Fitting a minibinder to a DUF1311 protein

A protein surface that mixes hydrophobic side chains with charged ones sets a binder an awkward problem. Covering the greasy parts releases water and is usually favorable, but any polar group buried along the way needs a new partner. The target here, a DUF1311 domain-containing protein from Luteibacter anthropi, presented such a surface to a 73-residue helical minibinder.

Target sequence: MWCKSISAVLLFTTILNSSVALAKQSSADRPAEIGLRLSYQECINASGGVNPAMRDCMSVEFAFQDERLNAVYKKLMGTLVAEEKQLLRNEERSWIRHKDAACSAGDEPGQTDEVTAYDCVVIETARRAQELEHRIGK

Starting binder: MALKKVKKLAKELQKNPSSEIFKAFKKRVKYIKKNGSPKEIKELIKILKQLAKAAVSPLLALQLKQLIKKAEQ

Here is the predicted structure of the unmutated complex.
């Protein structure tokens, strides 16, 4: 799980995807490219769009991605000197504010709004974990 | 133009697949399905398929599959 190895793999994967998607697509972020598990994709597909079933899928995947993020955050912290640790703490607080704002369900949310917000949290957590993993070994 | 707005919202959905953006996108898709020419509906379905294939969110991909099914009826 070294940042250098992960970055090289992701760059290679992005280059291959860019060759296929060079037809003006800047983002080919398929679920696996940010570390979303196949089991999450299969769970959502099997739900048939039923909100409680989708929420259950999201709960399971969130638990995985949250643990992934916490583990890499702790590991990255262990590589930093005191001033850099404080900068990372501030950065993480800013990321939490970004996530909460971006993934808001709105003022009067229905069940569909709530599951969409939850999916947003799963995606943002996976992307943040990947971002920190890429920084390991810099 | 109706398809131009759909393309703009599709780009926004790839960056930030929020419920608010998807609701606006869905309204636009339904409007084109109801009021569009056969050529416009065919192009809409192509856009939906391209977006579904590129989606990072499994939820968004599922939602788009459902819209494609309705648009093809």
């Amino acid at each position: 799980m070294w940042c250098k190895s992960i970055s090289a793999v992701l760059l290679f994967t992005t280059i291959l995807n860019s060759s296929v998607a060079l037809a003006k697509q800047s983002s080919a972020d398929r679920p696996a490219e940010i570390g979303l598990r196949l089991s999450y994709q299969e769970c959502i597909n099997a739900s048939g769009g039923v909100n409680p079933a989708m929420r259950d899928c999201m709960s399971v995947e969130f638990a995985f991605q949250d643990e992934r993020l916490n583990a890499v955050y702790k590991k990255l912290m262990g590589t930093l000197v005191a001033e850099e640790k404080q900068l990372l703490r501030n950065e993480e607080r800013s990321w939490i504010r970004h996530k909460d704002a971006a993934c808001s369900a709105g003022d009067e949310p229905g069940q569909t709004d709530e599951v969409t917000a939850y999916d947003c949290v799963v995606i943002e957590t996976a992307r943040r974990a990947q971002e920190l993993e890429h920084r390991i070994g810099k | 133009m109706a398809l131009k707005k759909v393309k703009k919202l599709a780009k926004e959905l790839q960056k930030n697949p929020s419920s608010e953006i998807f609701k606006a996108f869905k309204k636009r898709v339904k409007y084109i399905k109801k009021n569009g020419s056969p050529k416009e509906i065919k192009e809409l379905i192509k856009i939906l398929k391209q977006l579904a294939k590129a989606a990072v969110s499994p939820l968004l991909a599922l939602q788009l599959k459902q819209l494609i099914k309705k648009a093809e009826q």

Each round applied one or more mutations to the parent, meaning the best design so far. All structures and effects on binding were computed, and none was measured.

Round 1 combined Ala55Gly/Pro58Ile. The binder's Ala55, in a loop, grazed target Arg30 and Pro31, while Pro58, in helix 4, rested against target Pro31, Tyr40, Gln41 and Ile44. The pair was predicted to be deleterious. No reliable binding arrangement emerged, so there were no new contacts to interpret. Both mutations could have loosened the backbone, but their effects could not be separated.

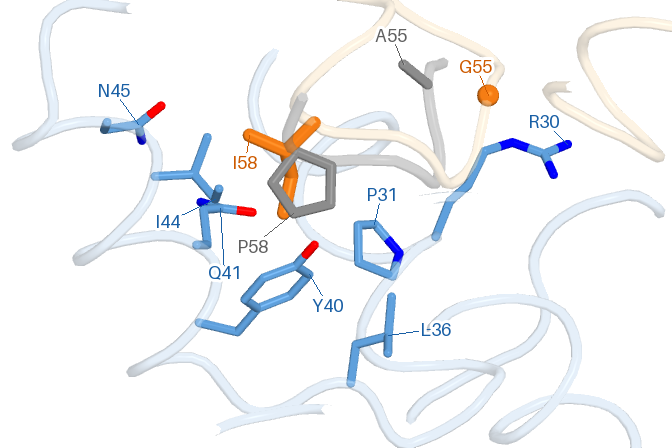
Ala55Gly/Pro58Ile near target Arg30, Pro31, Tyr40 and Ile44, with old side chains gray, new ones orange and target residues blue. Here and below, any dashes link polar atoms that lie close in one sampled model; the text counts only contacts that most of the models share.

Round 2 tried Ser19Pro in helix 2, where the serine hydrogen-bonded to target Asp113 and touched Thr116. The result was a predicted gain, and this design became the parent. The proline lay against target Cys103, Ser104, Ala105, Thr116, Ala117 and Cys120. Elsewhere, binder Pro17 reached target Ile123 and binder Gln63 bonded to target Thr116, although binder Leu62 eased away from target Ile44. The ring's broader packing probably outweighed the lost hydrogen bond.

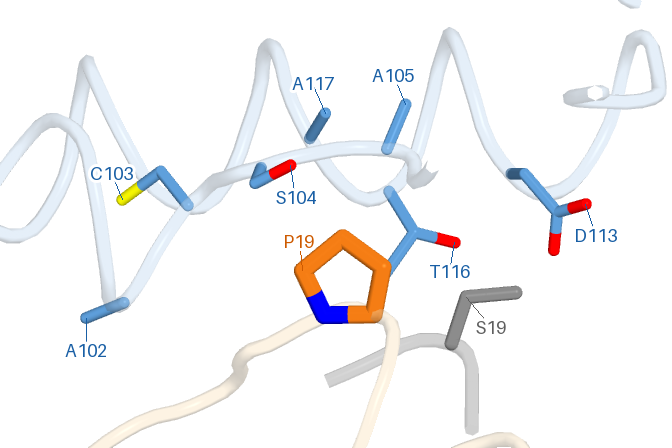
Ser19Pro among target Cys103, Ala105, Asp113, Thr116 and Ala117.

Round 3 introduced Lys23Arg/Val56Gln. Lys23, in helix 2, formed a salt bridge with target Asp113. The loop residue Val56 touched target Asp29, Arg30 and Ile34, and shared a backbone hydrogen bond with Asp29. The calculation favored the pair, and both were kept. Arg23 preserved the salt bridge, while Gln56 gave up Asp29, retained the other packing and hydrogen-bonded to target Glu33 and Arg127. Those bonds offered a plausible explanation, though neither mutation was tested alone.

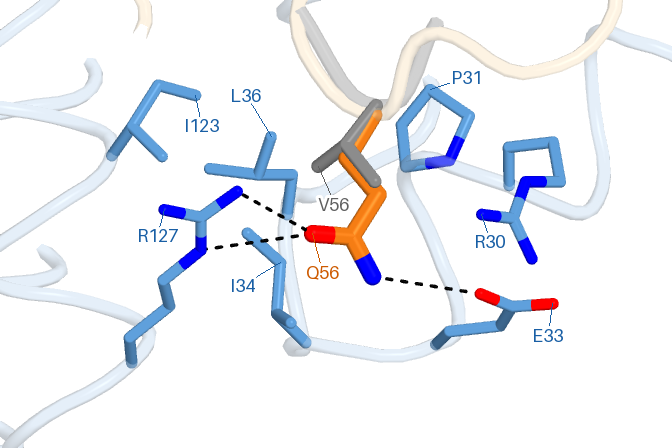
Val56Gln beside target Arg30, Glu33, Ile34 and Arg127.

In round 4, Gln56Met replaced the amide that linked target Glu33 and Arg127. A large predicted loss followed. Methionine still lay against target Arg30 and Ile34 but made neither hydrogen bond, suggesting that the glutamine's polar tip mattered more than its bulk.

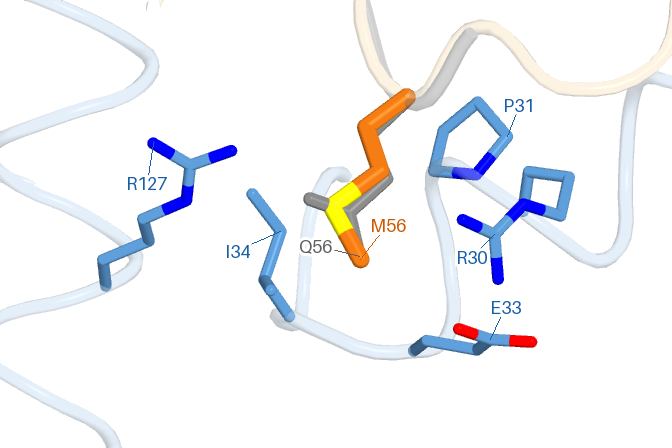
Gln56Met with target Arg30, Glu33, Ile34 and Arg127.

Round 5 tested Leu62Phe in helix 4, where leucine only brushed target Ile44, Ser47, Gly49 and Met54. It was predicted to be neutral, and the parent stayed. The ring settled against target Ile44, Asn45, Gly48 and Gly49, but the bonds from binder Gln56 to target Glu33 and binder Gln63 to target Thr116 disappeared. Those losses may have cancelled the extra packing.

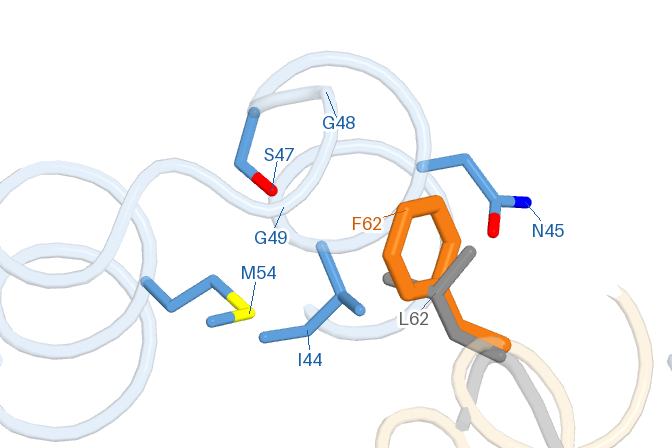
Leu62Phe beside target Ile44, Asn45, Gly48 and Gly49.

Round 6 made Lys15Thr in helix 1, at a residue whose backbone hydrogen-bonded to target Arg127. This was predicted to be beneficial and was carried forward. Threonine kept the same bond, and the changes appeared nearby. Binder Pro17 and Pro19 now both met target Cys120, and binder Ser18 bonded to the backbone of target Ala102, while Pro19 left target Ser104. The benefit seemed indirect, perhaps through better seating of the adjoining loop.

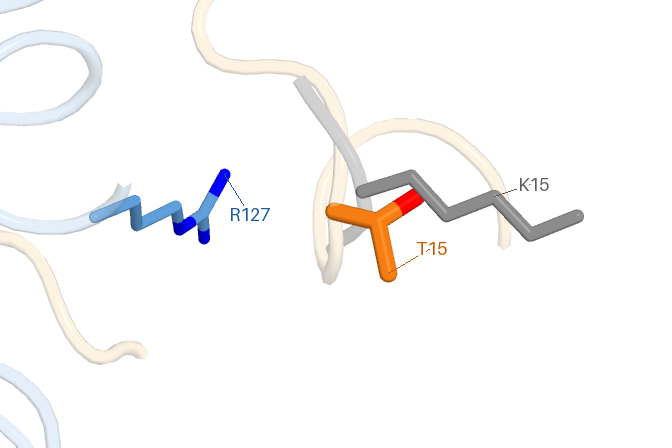
Lys15Thr next to target Arg127.

Round 7 repeated Leu62Phe on the new parent, whose leucine still only skimmed the target around Ile44. This time the calculation disfavored it. The ring packed as before, and binder Pro19 regained target Ser104, but binder Pro17, Ser18 and Gln56 lost their respective contacts with target Cys120, Ala102 and Glu33. Accommodating the ring apparently disturbed the newly seated loop.

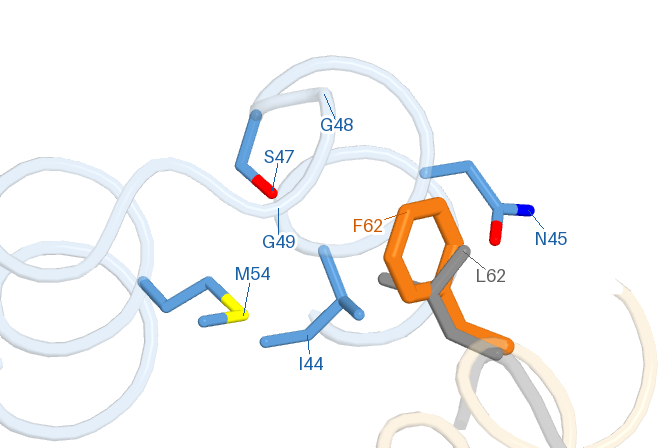
Leu62Phe with target Ile44, Asn45, Gly49 and Met54.

Round 8 reversed two charges with Glu20Lys/Lys49Glu, in helices 2 and 3. Neither binder residue had a lasting contact with the target. The outcome was a predicted loss. The replacements made no lasting contacts either, yet binder residues 17 to 19 lost their hold on target Cys120 and Ala102. The contacts did not reveal why.

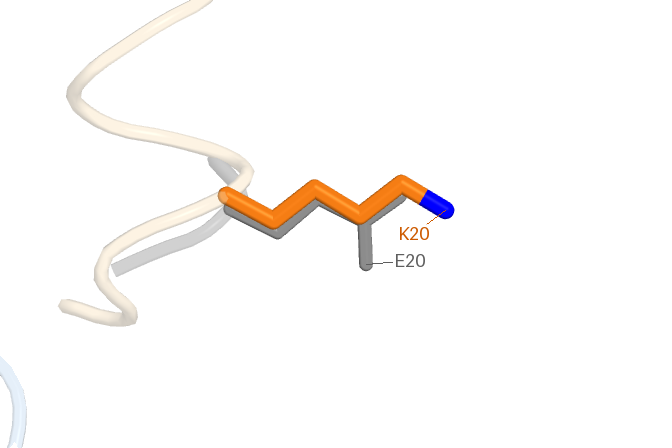
Glu20Lys, with no target residue near enough to draw.

Round 9 brought Leu59His to helix 4, where leucine nestled against target Met54, Met58 and Asp119. It was predicted to be deleterious. Histidine turned up on a different patch, among target Leu69, Asn70, Tyr73, Glu92 and Trp95, with hydrogen bonds to Asn70 and Glu92. The polar ring probably suited the methionine patch poorly, and its new partners did not compensate.

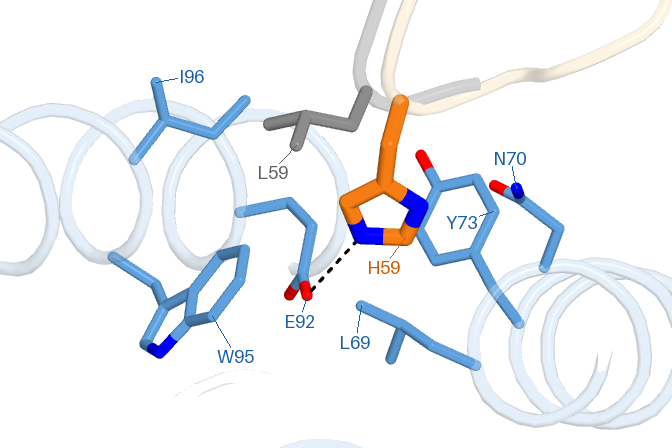
Leu59His near target Asn70, Tyr73, Glu92 and Trp95, with the old binder laid onto the new pose.

Round 10 examined Ser18Asn, at the loop serine that bonded to the backbone of target Ala102. The calculation strongly disfavored it. Asparagine kept that bond, but binder Pro17 and Pro19 came away from target Cys120, and binder Arg23 lost a bond the parent made to the backbone of target Ala105. Reaching the same partner with a longer side chain may have pushed the loop outward.

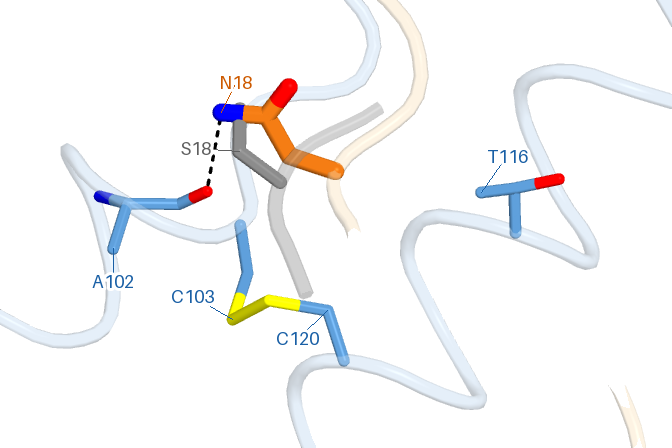
Ser18Asn beside target Ala102, Cys103, Thr116 and Cys120.

Round 11 paired Ala54Phe/Leu62Phe. Binder Ala54, in helix 3, had only a glancing contact with target Arg30, as Leu62 did around target Ile44. Together they gave a predicted loss. Phe54 gained nothing, and Phe62 met target Ile44, Gly48 and Gly49, while binder Pro17, Ser18 and Arg23 lost contacts. This resembled round 7, so Phe54 was not necessarily responsible.

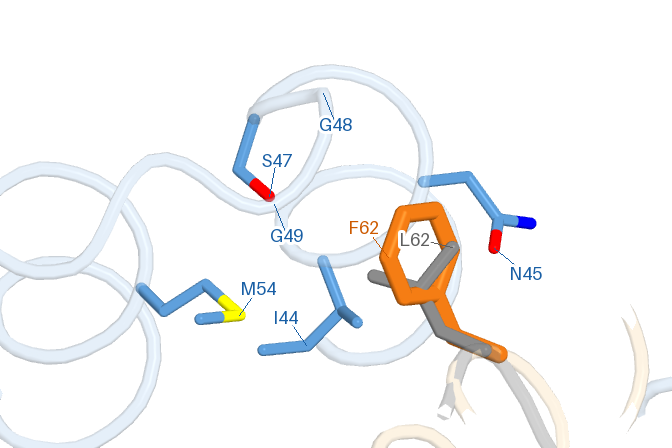
Leu62Phe near target Ile44, Gly48 and Gly49.

Round 12 applied Arg23Gln/Pro58Val. Arg23 held target Asp113 and the Ala105 backbone, and Pro58 sat against target Pro31, Tyr40, Gln41 and Ile44. The predicted loss was large, and the binder could not be placed with confidence. Removing the salt bridge, the rigid ring or both might have caused it. As in round 1, the proline was not changed alone.

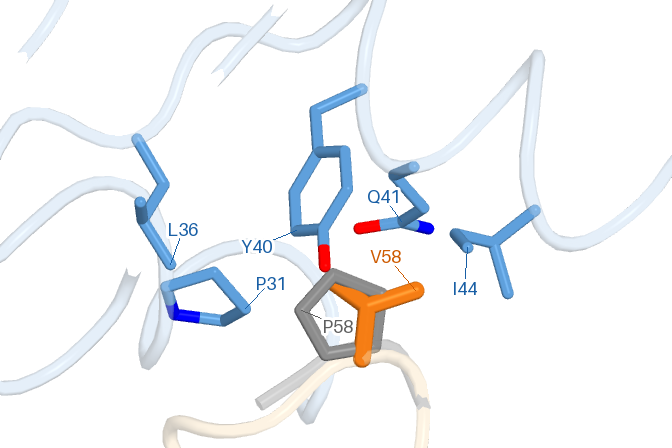
Pro58Val among target Pro31, Tyr40, Gln41 and Ile44.

Round 13 took Glu20Lys by itself, at a position with no steady target partner. It was predicted to be neutral and was not kept. Lysine found no partner either, and the loss of binder Pro19's contact with target Cys120 and binder Arg23's bond to target Ala105 was tolerated. This pointed to Lys49Glu, alone or in combination, as the liability in round 8.

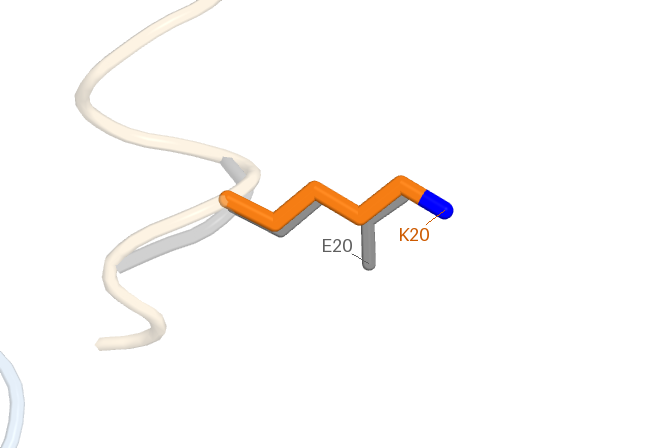
Glu20Lys, with no target residue within drawing distance.

Round 14 returned with Gln56Lys to the glutamine bridging target Glu33 and Arg127. The mutation was predicted to be strongly deleterious. Lysine kept the local packing and formed a salt bridge with Glu33, but the Arg127 bond vanished, along with contacts from binder residues 17 to 19. An amide can both donate and accept hydrogen bonds, which probably explains why neither lysine nor methionine could stand in for it.

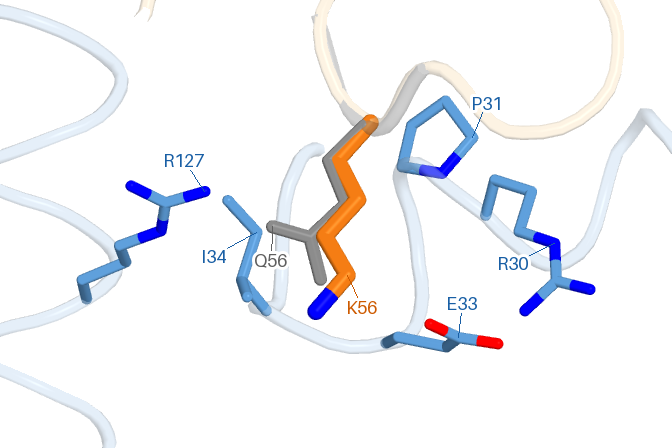
Gln56Lys beside target Arg30, Glu33, Ile34 and Arg127.

Round 15 tried Pro17Tyr/Ala55Val, both in loops. Pro17 lay on target Cys120 and Ile123, and Ala55 lightly touched target Arg30 and Pro31. The pair was disfavored by the calculation. Tyrosine added target Thr116 and a hydrogen bond to Asp119, while valine hardly engaged. Binder Ser18 and Gln63 lost their hydrogen bonds, so the added bulk may have cost more than it supplied.

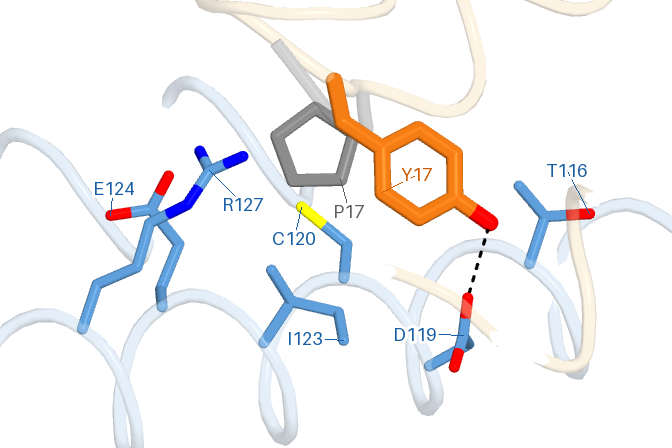
Pro17Tyr with target Thr116, Asp119, Cys120 and Ile123.

In round 16, Pro17Glu/Arg23Glu replaced the proline on target Cys120 and Ile123 and the arginine that held target Asp113 and Ala105. This produced a large predicted loss. Neither glutamate kept a steady contact, and binder Thr15, Ser18 and Pro19 also lost interactions. Repulsion from target Asp113 and Asp119 was a likely contributor, though each mutation's share was unknown.

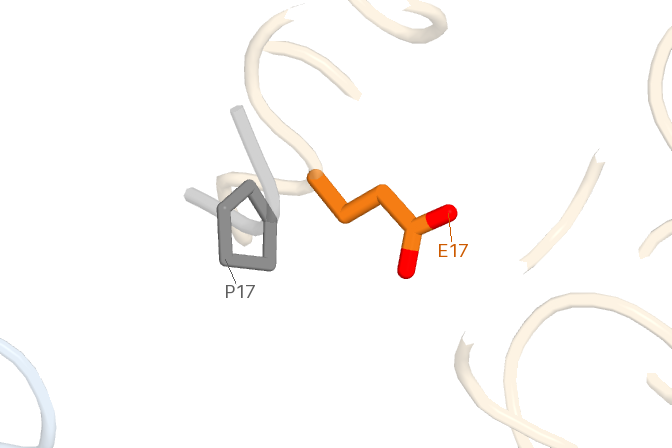
Pro17Glu, with the old binder laid onto the new pose and no target residue close enough to draw.

Round 17 made Ser57Asn, at a loop serine that hydrogen-bonded to target Asp119 and touched Ile123. It was strongly disfavored by the calculation. Asparagine still bonded to Asp119, but the binder shifted. Its Arg23 and Lys26 found target Ser104 and Asp113 respectively, while its Thr15 lost target Arg127 and its Pro17 left target Cys120 and Ile123. The space seemed too tight for the larger side chain.

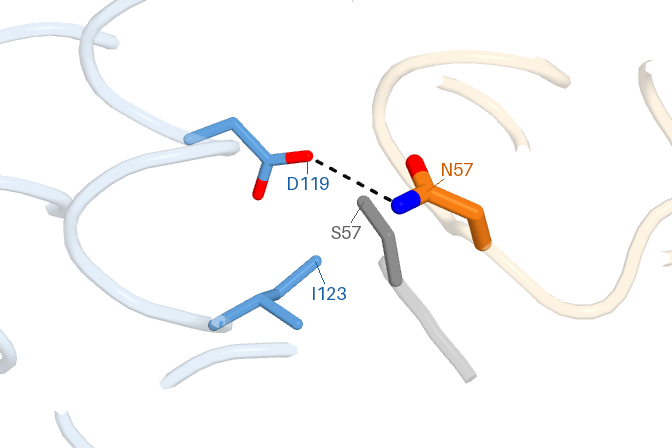
Ser57Asn next to target Asp119 and Ile123.

Round 18 combined Pro17Asp/Phe22His. Pro17 covered target Cys120 and Ile123, while Phe22, in helix 2, grazed target Thr112 and Thr116. The pair was predicted to be deleterious. Asp17 kept the packing and formed a salt bridge with target Arg127, but sat close to the negative Asp119. His22 leaned on target Thr116, and binder Ser18, Pro19 and Arg23 lost contacts. Charge repulsion and a looser loop may both have contributed.

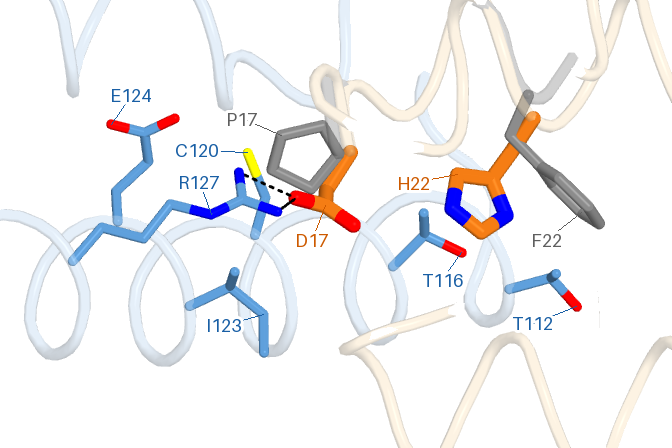
Pro17Asp/Phe22His near target Thr116, Cys120, Ile123 and Arg127.

The best design was the parent from round 6, carrying Lys15Thr/Ser19Pro/Lys23Arg/Val56Gln. It showed a large predicted gain over the start, and its interface was modelled with confidence.

Final binder: MALKKVKKLAKELQTNPSPEIFRAFKKRVKYIKKNGSPKEIKELIKILKQLAKAAQSPLLALQLKQLIKKAEQ

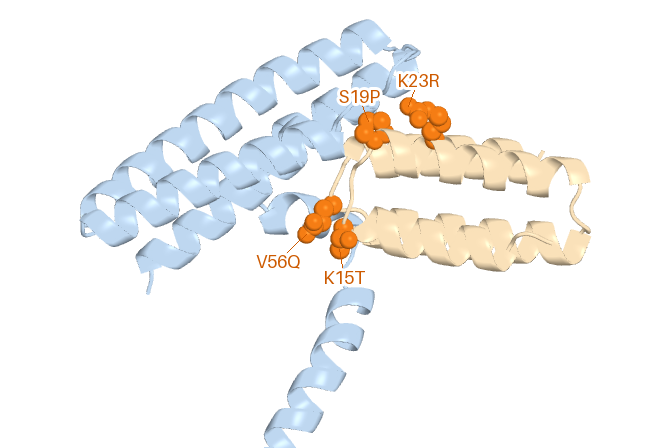
The final complex, with the target pale blue, the binder pale orange and side chains that differ from the start as orange spheres.

The predictions favored a binder that gripped this target with two closely fitted segments. In the first, compact prolines at binder positions 17 and 19 covered the surface around target Cys120, a small serine at 18 bonded to the target backbone, and a positive side chain at 23 met target Asp113. Threonine was preferred to lysine at 15, although the contact there came from the backbone.

In the second segment, the predictions favored a neutral amide at binder position 56 between target Glu33 and Arg127, a small hydroxyl at 57 for target Asp119, and a hydrophobic leucine at 59 against target Met54 and Met58. Binder Gln63 added a bond to target Thr116, and binder Pro58 looked worth keeping, though the evidence came only from paired mutations. The calculations argued against enlarging either serine, placing acids near the target's aspartates, or adding aromatic bulk at position 62, where extra local packing repeatedly came at the expense of hydrogen bonds elsewhere.